Mutational analysis of a minibinder against the PurH MGS-like domain

The site on the MGS-like domain of Pseudomonas aeruginosa PurH, a bifunctional purine biosynthesis protein, mixes nonpolar side chains with histidines and charged groups. A binder must cover the nonpolar surface without leaving the neighbouring polar groups buried and unpaired.

Target sequence: TRLPIRRALISVSDKTGVVDFARELVALGVEILSTGGTYKLLRDNGISAVEVADYTGFPEMMDGRVKTLHPKVHGGILGRRDLDGAVMEQHGIKPIDLVAVNLYPFEATVARPDCDLPTAIENIDIGGPTMVRSAAKNHKDVAIVV

Starting binder sequence: DEEELRRDAQILLDELYEMARDLEEAFGVEIKLEFDDDRISVEMIPLSDISDRDFEGLKYLYQPNADLYYEMYIERLR

The 78-residue binder meets the target with two helices. Each design adds mutations to the best sequence so far, the incumbent, and these carry forward only if the design replaces it. All structures and binding effects are computed, not measured.

For A26W/G57F/L61M, predicted binding shows no clear shift. Binder Trp26 reaches beyond target Ile126 to Arg65, Glu122 and Asp125, and binder Phe57 covers target Phe58, Pro59 and Met61. The new methionine keeps the leucine's partners. The added contact brings no evident benefit, and the starting sequence remains the incumbent.

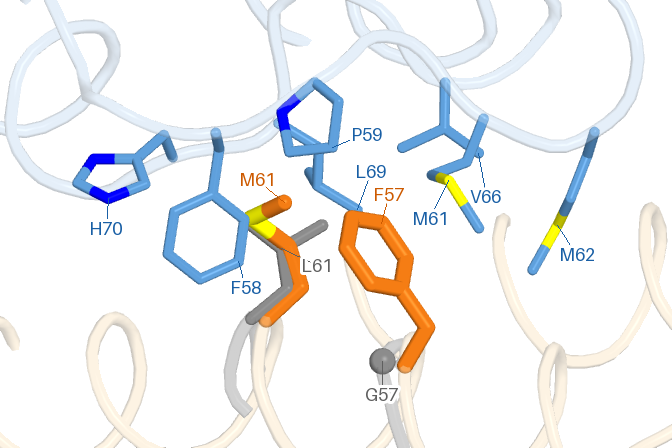
L61M and G57F near target Phe58, Met61 and Leu69, with old side chains gray, new ones orange and target residues blue. Dashes in these pictures mark polar contacts in a single prediction; the description keeps to bonds found in a majority of the models.

The modelled interface after E18R/P64M is plausibly less stable. In the incumbent, Glu18 lies against target Arg133 and Pro64 grazes target Pro71. The mutant cannot be placed reliably, so repulsion between binder Arg18 and target Arg133 is only a possible cause.

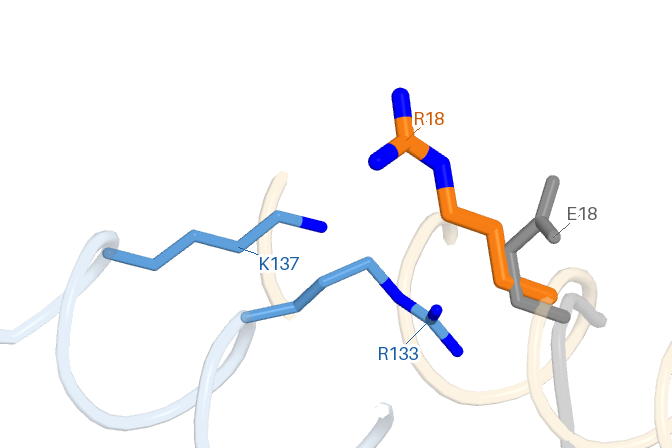
E18R with target Arg133 and Lys137.

Within the binder, D54V/R76W decreases predicted affinity. The original Asp54 contacts target Met62, while Arg76 rests on target Leu83 and forms a salt bridge with Asp84. Tryptophan cannot supply that charge pair, but the mutant's binding geometry is too uncertain to assign a cause.

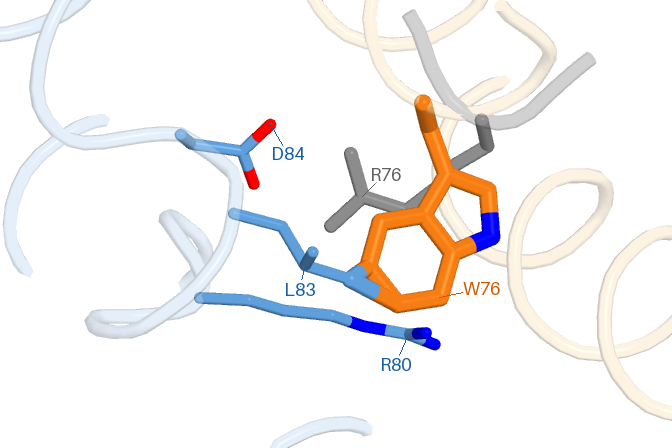
R76W with target Arg80, Leu83 and Asp84.

The P64M/E71D design is predicted to bind better and becomes the incumbent. Where proline only brushes target Pro71, binder Met64 lies against both it and Phe58. Binder Asp71 keeps the contact with target Val87 and the hydrogen bond to His91, and adds a bond to Gln90. Either the fuller nonpolar coverage or the added hydrogen bond could account for the gain.

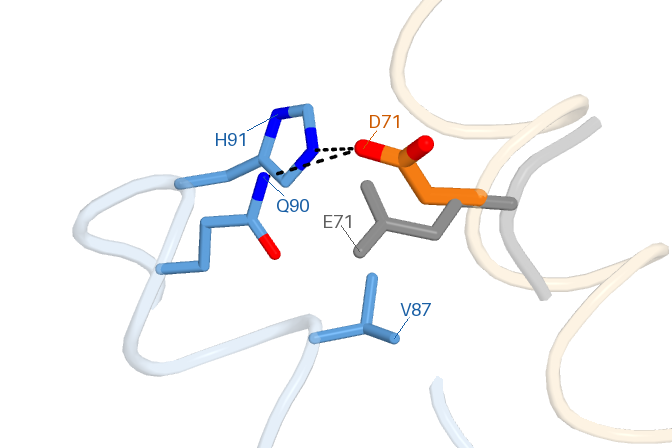
E71D with target Val87, Gln90 and His91.

With E15Y/M19I/R76S, computed binding stays about level. Binder Tyr15 exchanges salt bridges to target Arg133 and Lys137 for packing and a hydrogen bond to the Arg133 backbone. Binder Ile19 keeps target Leu69 but trades His74 for Thr130. Binder Ser76 loses the bridge to target Asp84 but replaces a like-charge approach to Arg80 with a hydrogen bond, so gains and losses may cancel.

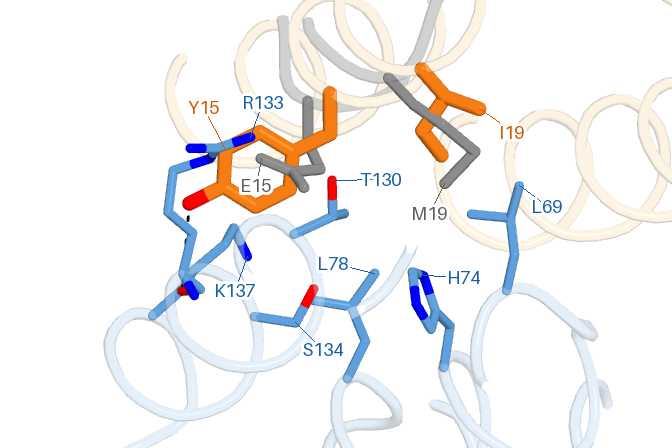
E15Y and M19I with target Leu69, His74, Arg133 and Lys137.

After R53K/L61Y, the interface is predicted to be less stable. Binder Lys53 loses arginine's hydrogen bond to the target Glu60 backbone and its contact with Met61. Binder Tyr61 adds hydrogen bonds to the backbone of target Val66, Leu69 and His70, but binder Met64 leaves target Phe58. The lost arginine contacts or crowding by the larger ring may outweigh the new bonds.

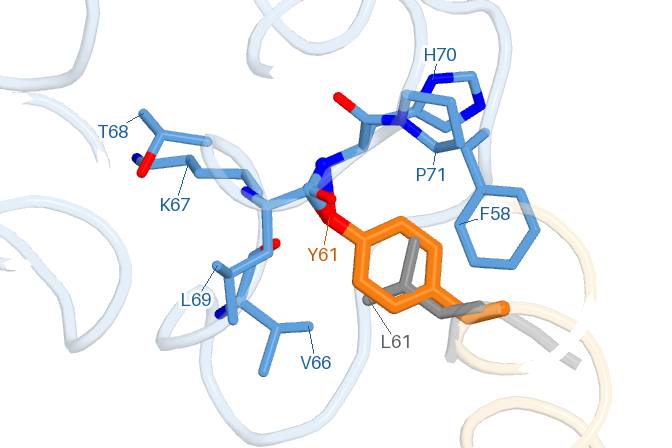
L61Y with target Phe58, Val66, Leu69 and His70.

The L23F/M64S/Y69P mutations sharply decrease predicted affinity. In the incumbent, Leu23 touches target Leu69, Met64 covers target Phe58 and Pro71, and Tyr69 engages target His74 and Leu78. No dependable arrangement emerges for the mutant. Proline, which lacks a backbone amide hydrogen, may disrupt the second helix, and serine offers little of methionine's nonpolar surface.

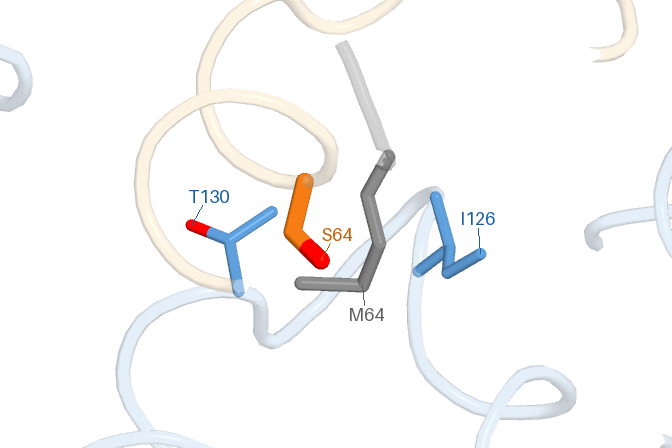
M64S with target Ile126 and Thr130, the old binder superimposed on the new pose.

The E18I/M19Q/E56Q design is expected to bind about as well as the incumbent. Binder Ile18 gives up a salt bridge to target Arg133, and Gln19 only skims target Leu69 and His74, which methionine contacts more fully. Binder position 56 has no stable partner before or after. These losses appear to be tolerated.

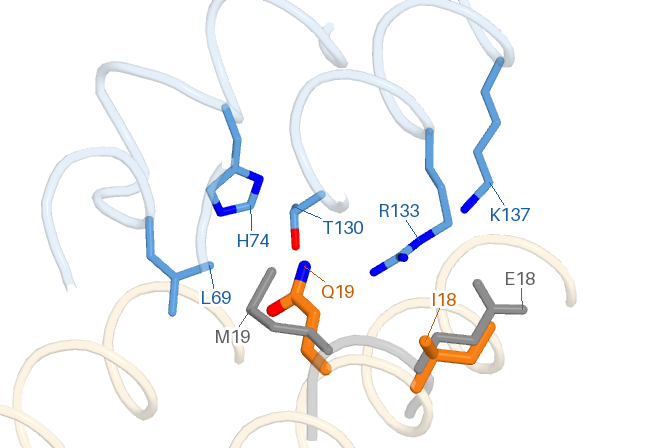
M19Q and E18I with target Leu69, His74 and Arg133.

For M19Q/Y60Q/D67Q/Y69H, predicted binding moves upward, giving a new incumbent. Here binder Gln19 hydrogen-bonds to target His74 and touches Leu69 and Thr130. Binder His69 preserves tyrosine's contacts with target His74 and Leu78, Gln67 settles against target His91, and Gln60 largely withdraws from target Phe58. Since M19Q also occurs in the preceding neutral design, any benefit from it probably depends on its neighbours.

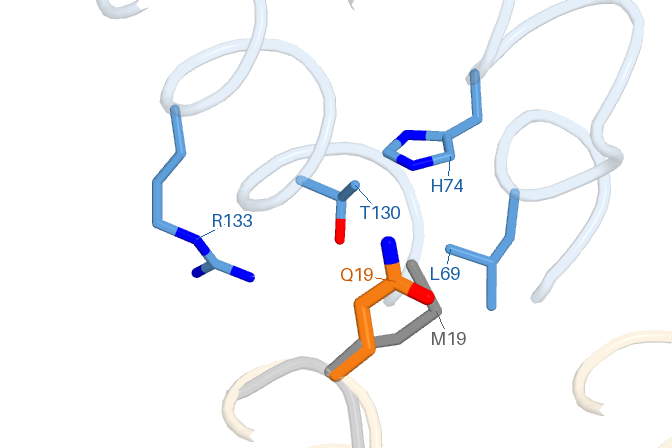
M19Q with target Leu69, His74 and Thr130.

The modelled interface after E18I/L33I is plausibly as stable as before. Binder Ile18 again forfeits the salt bridge to target Arg133, while binder position 33, on a strand, makes no lasting contact with either side chain. A new hydrogen bond from binder Glu15 to target Thr130 may compensate.

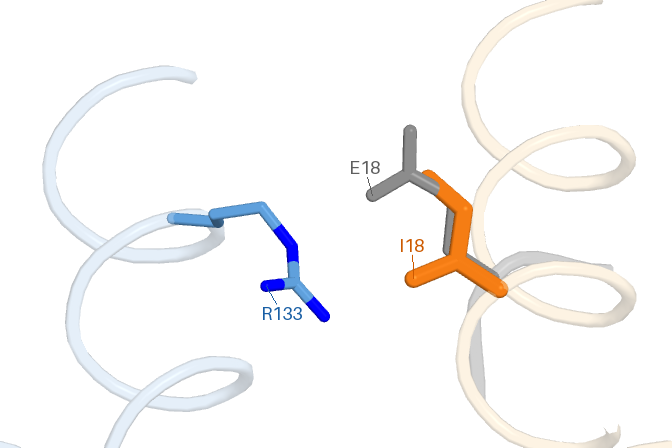
E18I with target Arg133.

Introducing L23Y/H69S leaves predicted affinity essentially unaltered. Binder Tyr23 meets target Leu69 as leucine does, while binder Ser69 loses target His74 and Leu78. Binder Glu15 picks up contacts with both, which may cushion the loss of the ring.

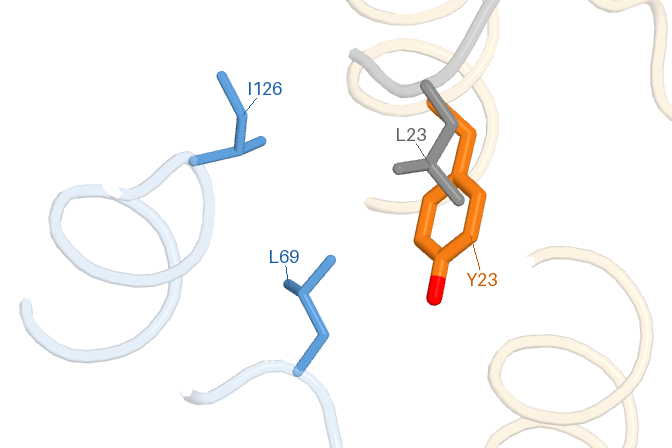
L23Y with target Leu69 and Ile126.

The D22Q/L23F design is computed to bind about the same. Binder Gln22 replaces a salt bridge to target Arg133 with hydrogen bonds to Thr130 and the Ile126 backbone, and binder Phe23 stays on target Leu69. Binder Gln19 meanwhile loses its bond to target His74, suggesting an even exchange.

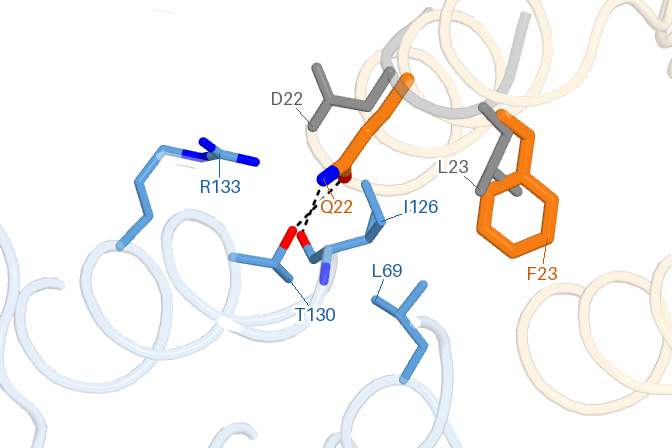
D22Q and L23F with target Leu69, Ile126, Thr130 and Arg133.

With E15L/E25V/R76H, predicted binding moves slightly downward. Binder Leu15 touches target Arg133 and Lys137 but cannot pair with their charges as glutamate does. Binder His76 trades the bridge to target Asp84 for a hydrogen bond to Arg80, and binder position 25 remains without a steady partner. The lost salt bridges may contribute, although an earlier design tolerates their removal.

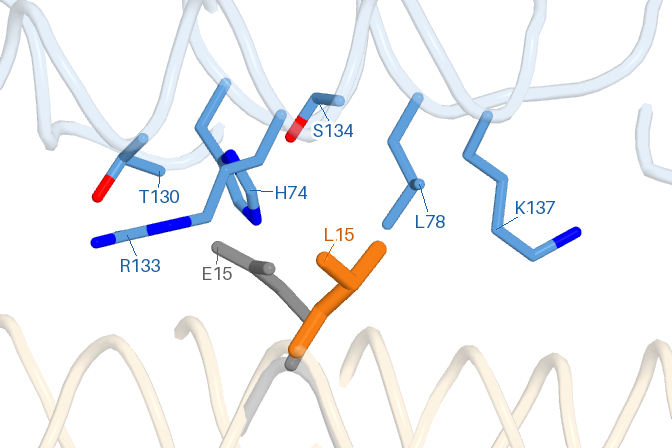
E15L with target Arg133 and Lys137.

After A26M/G57W/D71S/R76W, the interface is predicted to be far less stable. The incumbent's small Ala26 and Gly57 sit by target Ile126 and Phe58, respectively, while its Asp71 bonds to target His91 and its Arg76 to target Asp84. Added bulk and lost polar partners are both plausible causes, but the mutant has no trustworthy placement to distinguish them.

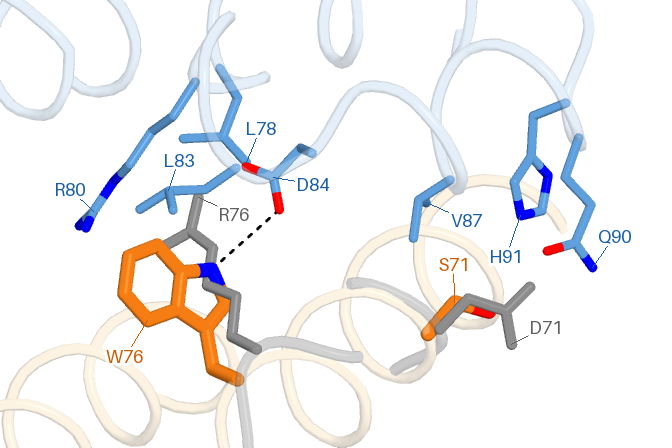
R76W and D71S with target Leu83, Asp84, Val87 and His91.

Within the binder, D8E/Q19M/N65F/H69V lowers predicted affinity. Binder Glu8 retains the salt bridge to target Arg80. However, binder Met19 and Val69 both lose hydrogen bonds to target His74, and Phe65 leans on that histidine in place of asparagine's bond to the target Leu69 backbone. Surrounding these polar groups with nonpolar side chains is a likely cost.

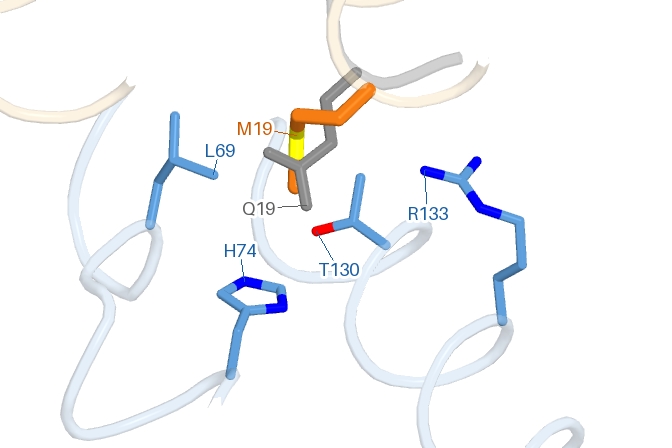
Q19M with target Leu69, His74 and Thr130.

The I74R/E75A design is predicted to bind slightly better and becomes the incumbent. Binder position 74 has no persistent target contact before or after, and Ala75 loses glutamate's contact with target Val87. The contacts do not explain this small gain.

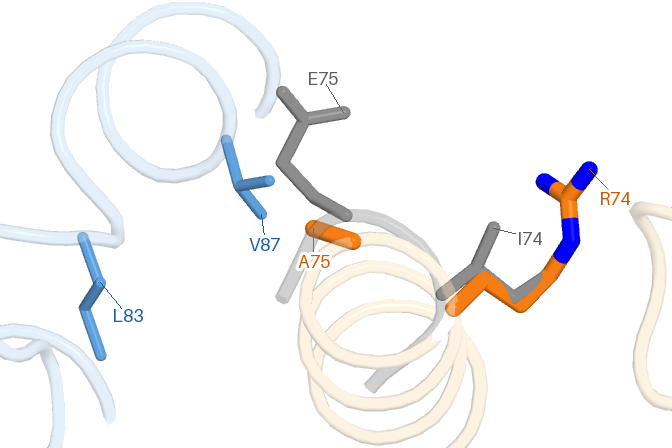
E75A and I74R with target Leu83 and Val87.

For E18I/D22E/K32E/N65Q, the direction of predicted binding is downward. The salt bridge to target Arg133 passes from binder position 18 to Glu22, and binder position 32 stays unengaged. Binder Gln65 still touches target Pro71 but lacks asparagine's bond to the Leu69 backbone, and binder Gln19 loses its bond to target His74. The longer amide at position 65 may fit poorly, though its effect is not isolated.

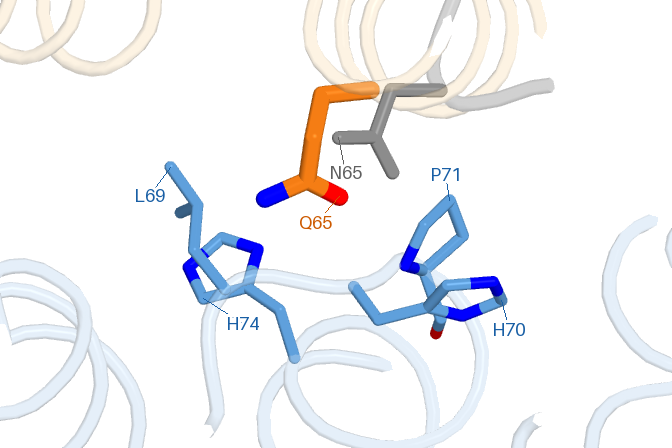
N65Q with target Leu69, Pro71 and His74.

The modelled interface after I11E/E18I/D52E is plausibly more stable, and this design becomes the incumbent. Binder Glu11 turns a packing contact with target Lys137 into a salt bridge, and binder Asp8 and Leu12 also engage that lysine. Binder Ile18 loses its bridge to target Arg133, while binder position 52 has no regular partner in either form. No other design containing E18I improves, so charge pairing around target Lys137 is the likeliest explanation.

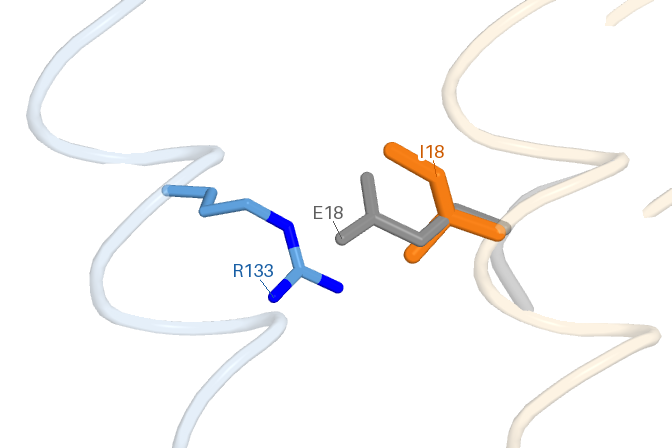
E18I beside target Arg133.

This design is the best overall and is predicted to bind far better than the start. It carries I11E/E18I/M19Q/D52E/Y60Q/P64M/D67Q/Y69H/E71D/I74R/E75A.

Final binder sequence: DEEELRRDAQELLDELYIQARDLEEAFGVEIKLEFDDDRISVEMIPLSDISERDFEGLKQLYQMNAQLHYDMYRARLR

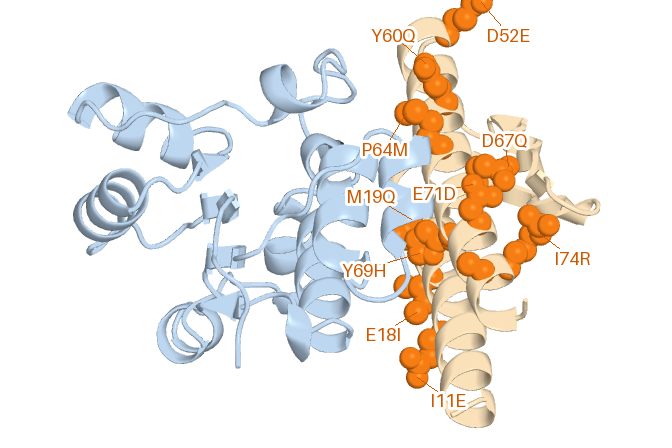
The final complex, with the target pale blue, the binder pale orange and side chains that differ from the start as orange spheres.

The predictions favor a binder that combines nonpolar coverage with well-placed polar partners, although every design changes several residues and individual preferences remain inferences. Binder Leu23, Phe27, Leu58, Leu61 and Met64 cover the target surface formed by Phe58, Met62, Val66, Leu69 and Pro71. Binder Leu12 and Met72 cover target Leu78, and binder Leu68 meets target His91 and Ile93. Larger aromatic residues at binder positions 23, 26, 57 and 61 appear in no improved design.

On the first helix, the favored pattern is acidic side chains at binder positions 8, 11 and 15, facing target Arg80, Lys137 and Arg133. In the middle of the interface it is hydrogen bonding, from binder Asn65 to the target Leu69 backbone and from binder Gln19 and His69 to target His74, although either bond to that histidine can be lost without a clear penalty. Farther along, binder Asp71 pairs with target His91, and binder Arg76 with target Asp84 in a bridge that one design shows to be dispensable. The predictions argue against designs that replace binder Asn65, strip the central hydrogen bonds together, or introduce proline at binder position 69, arginine at 18 or tryptophan at 76.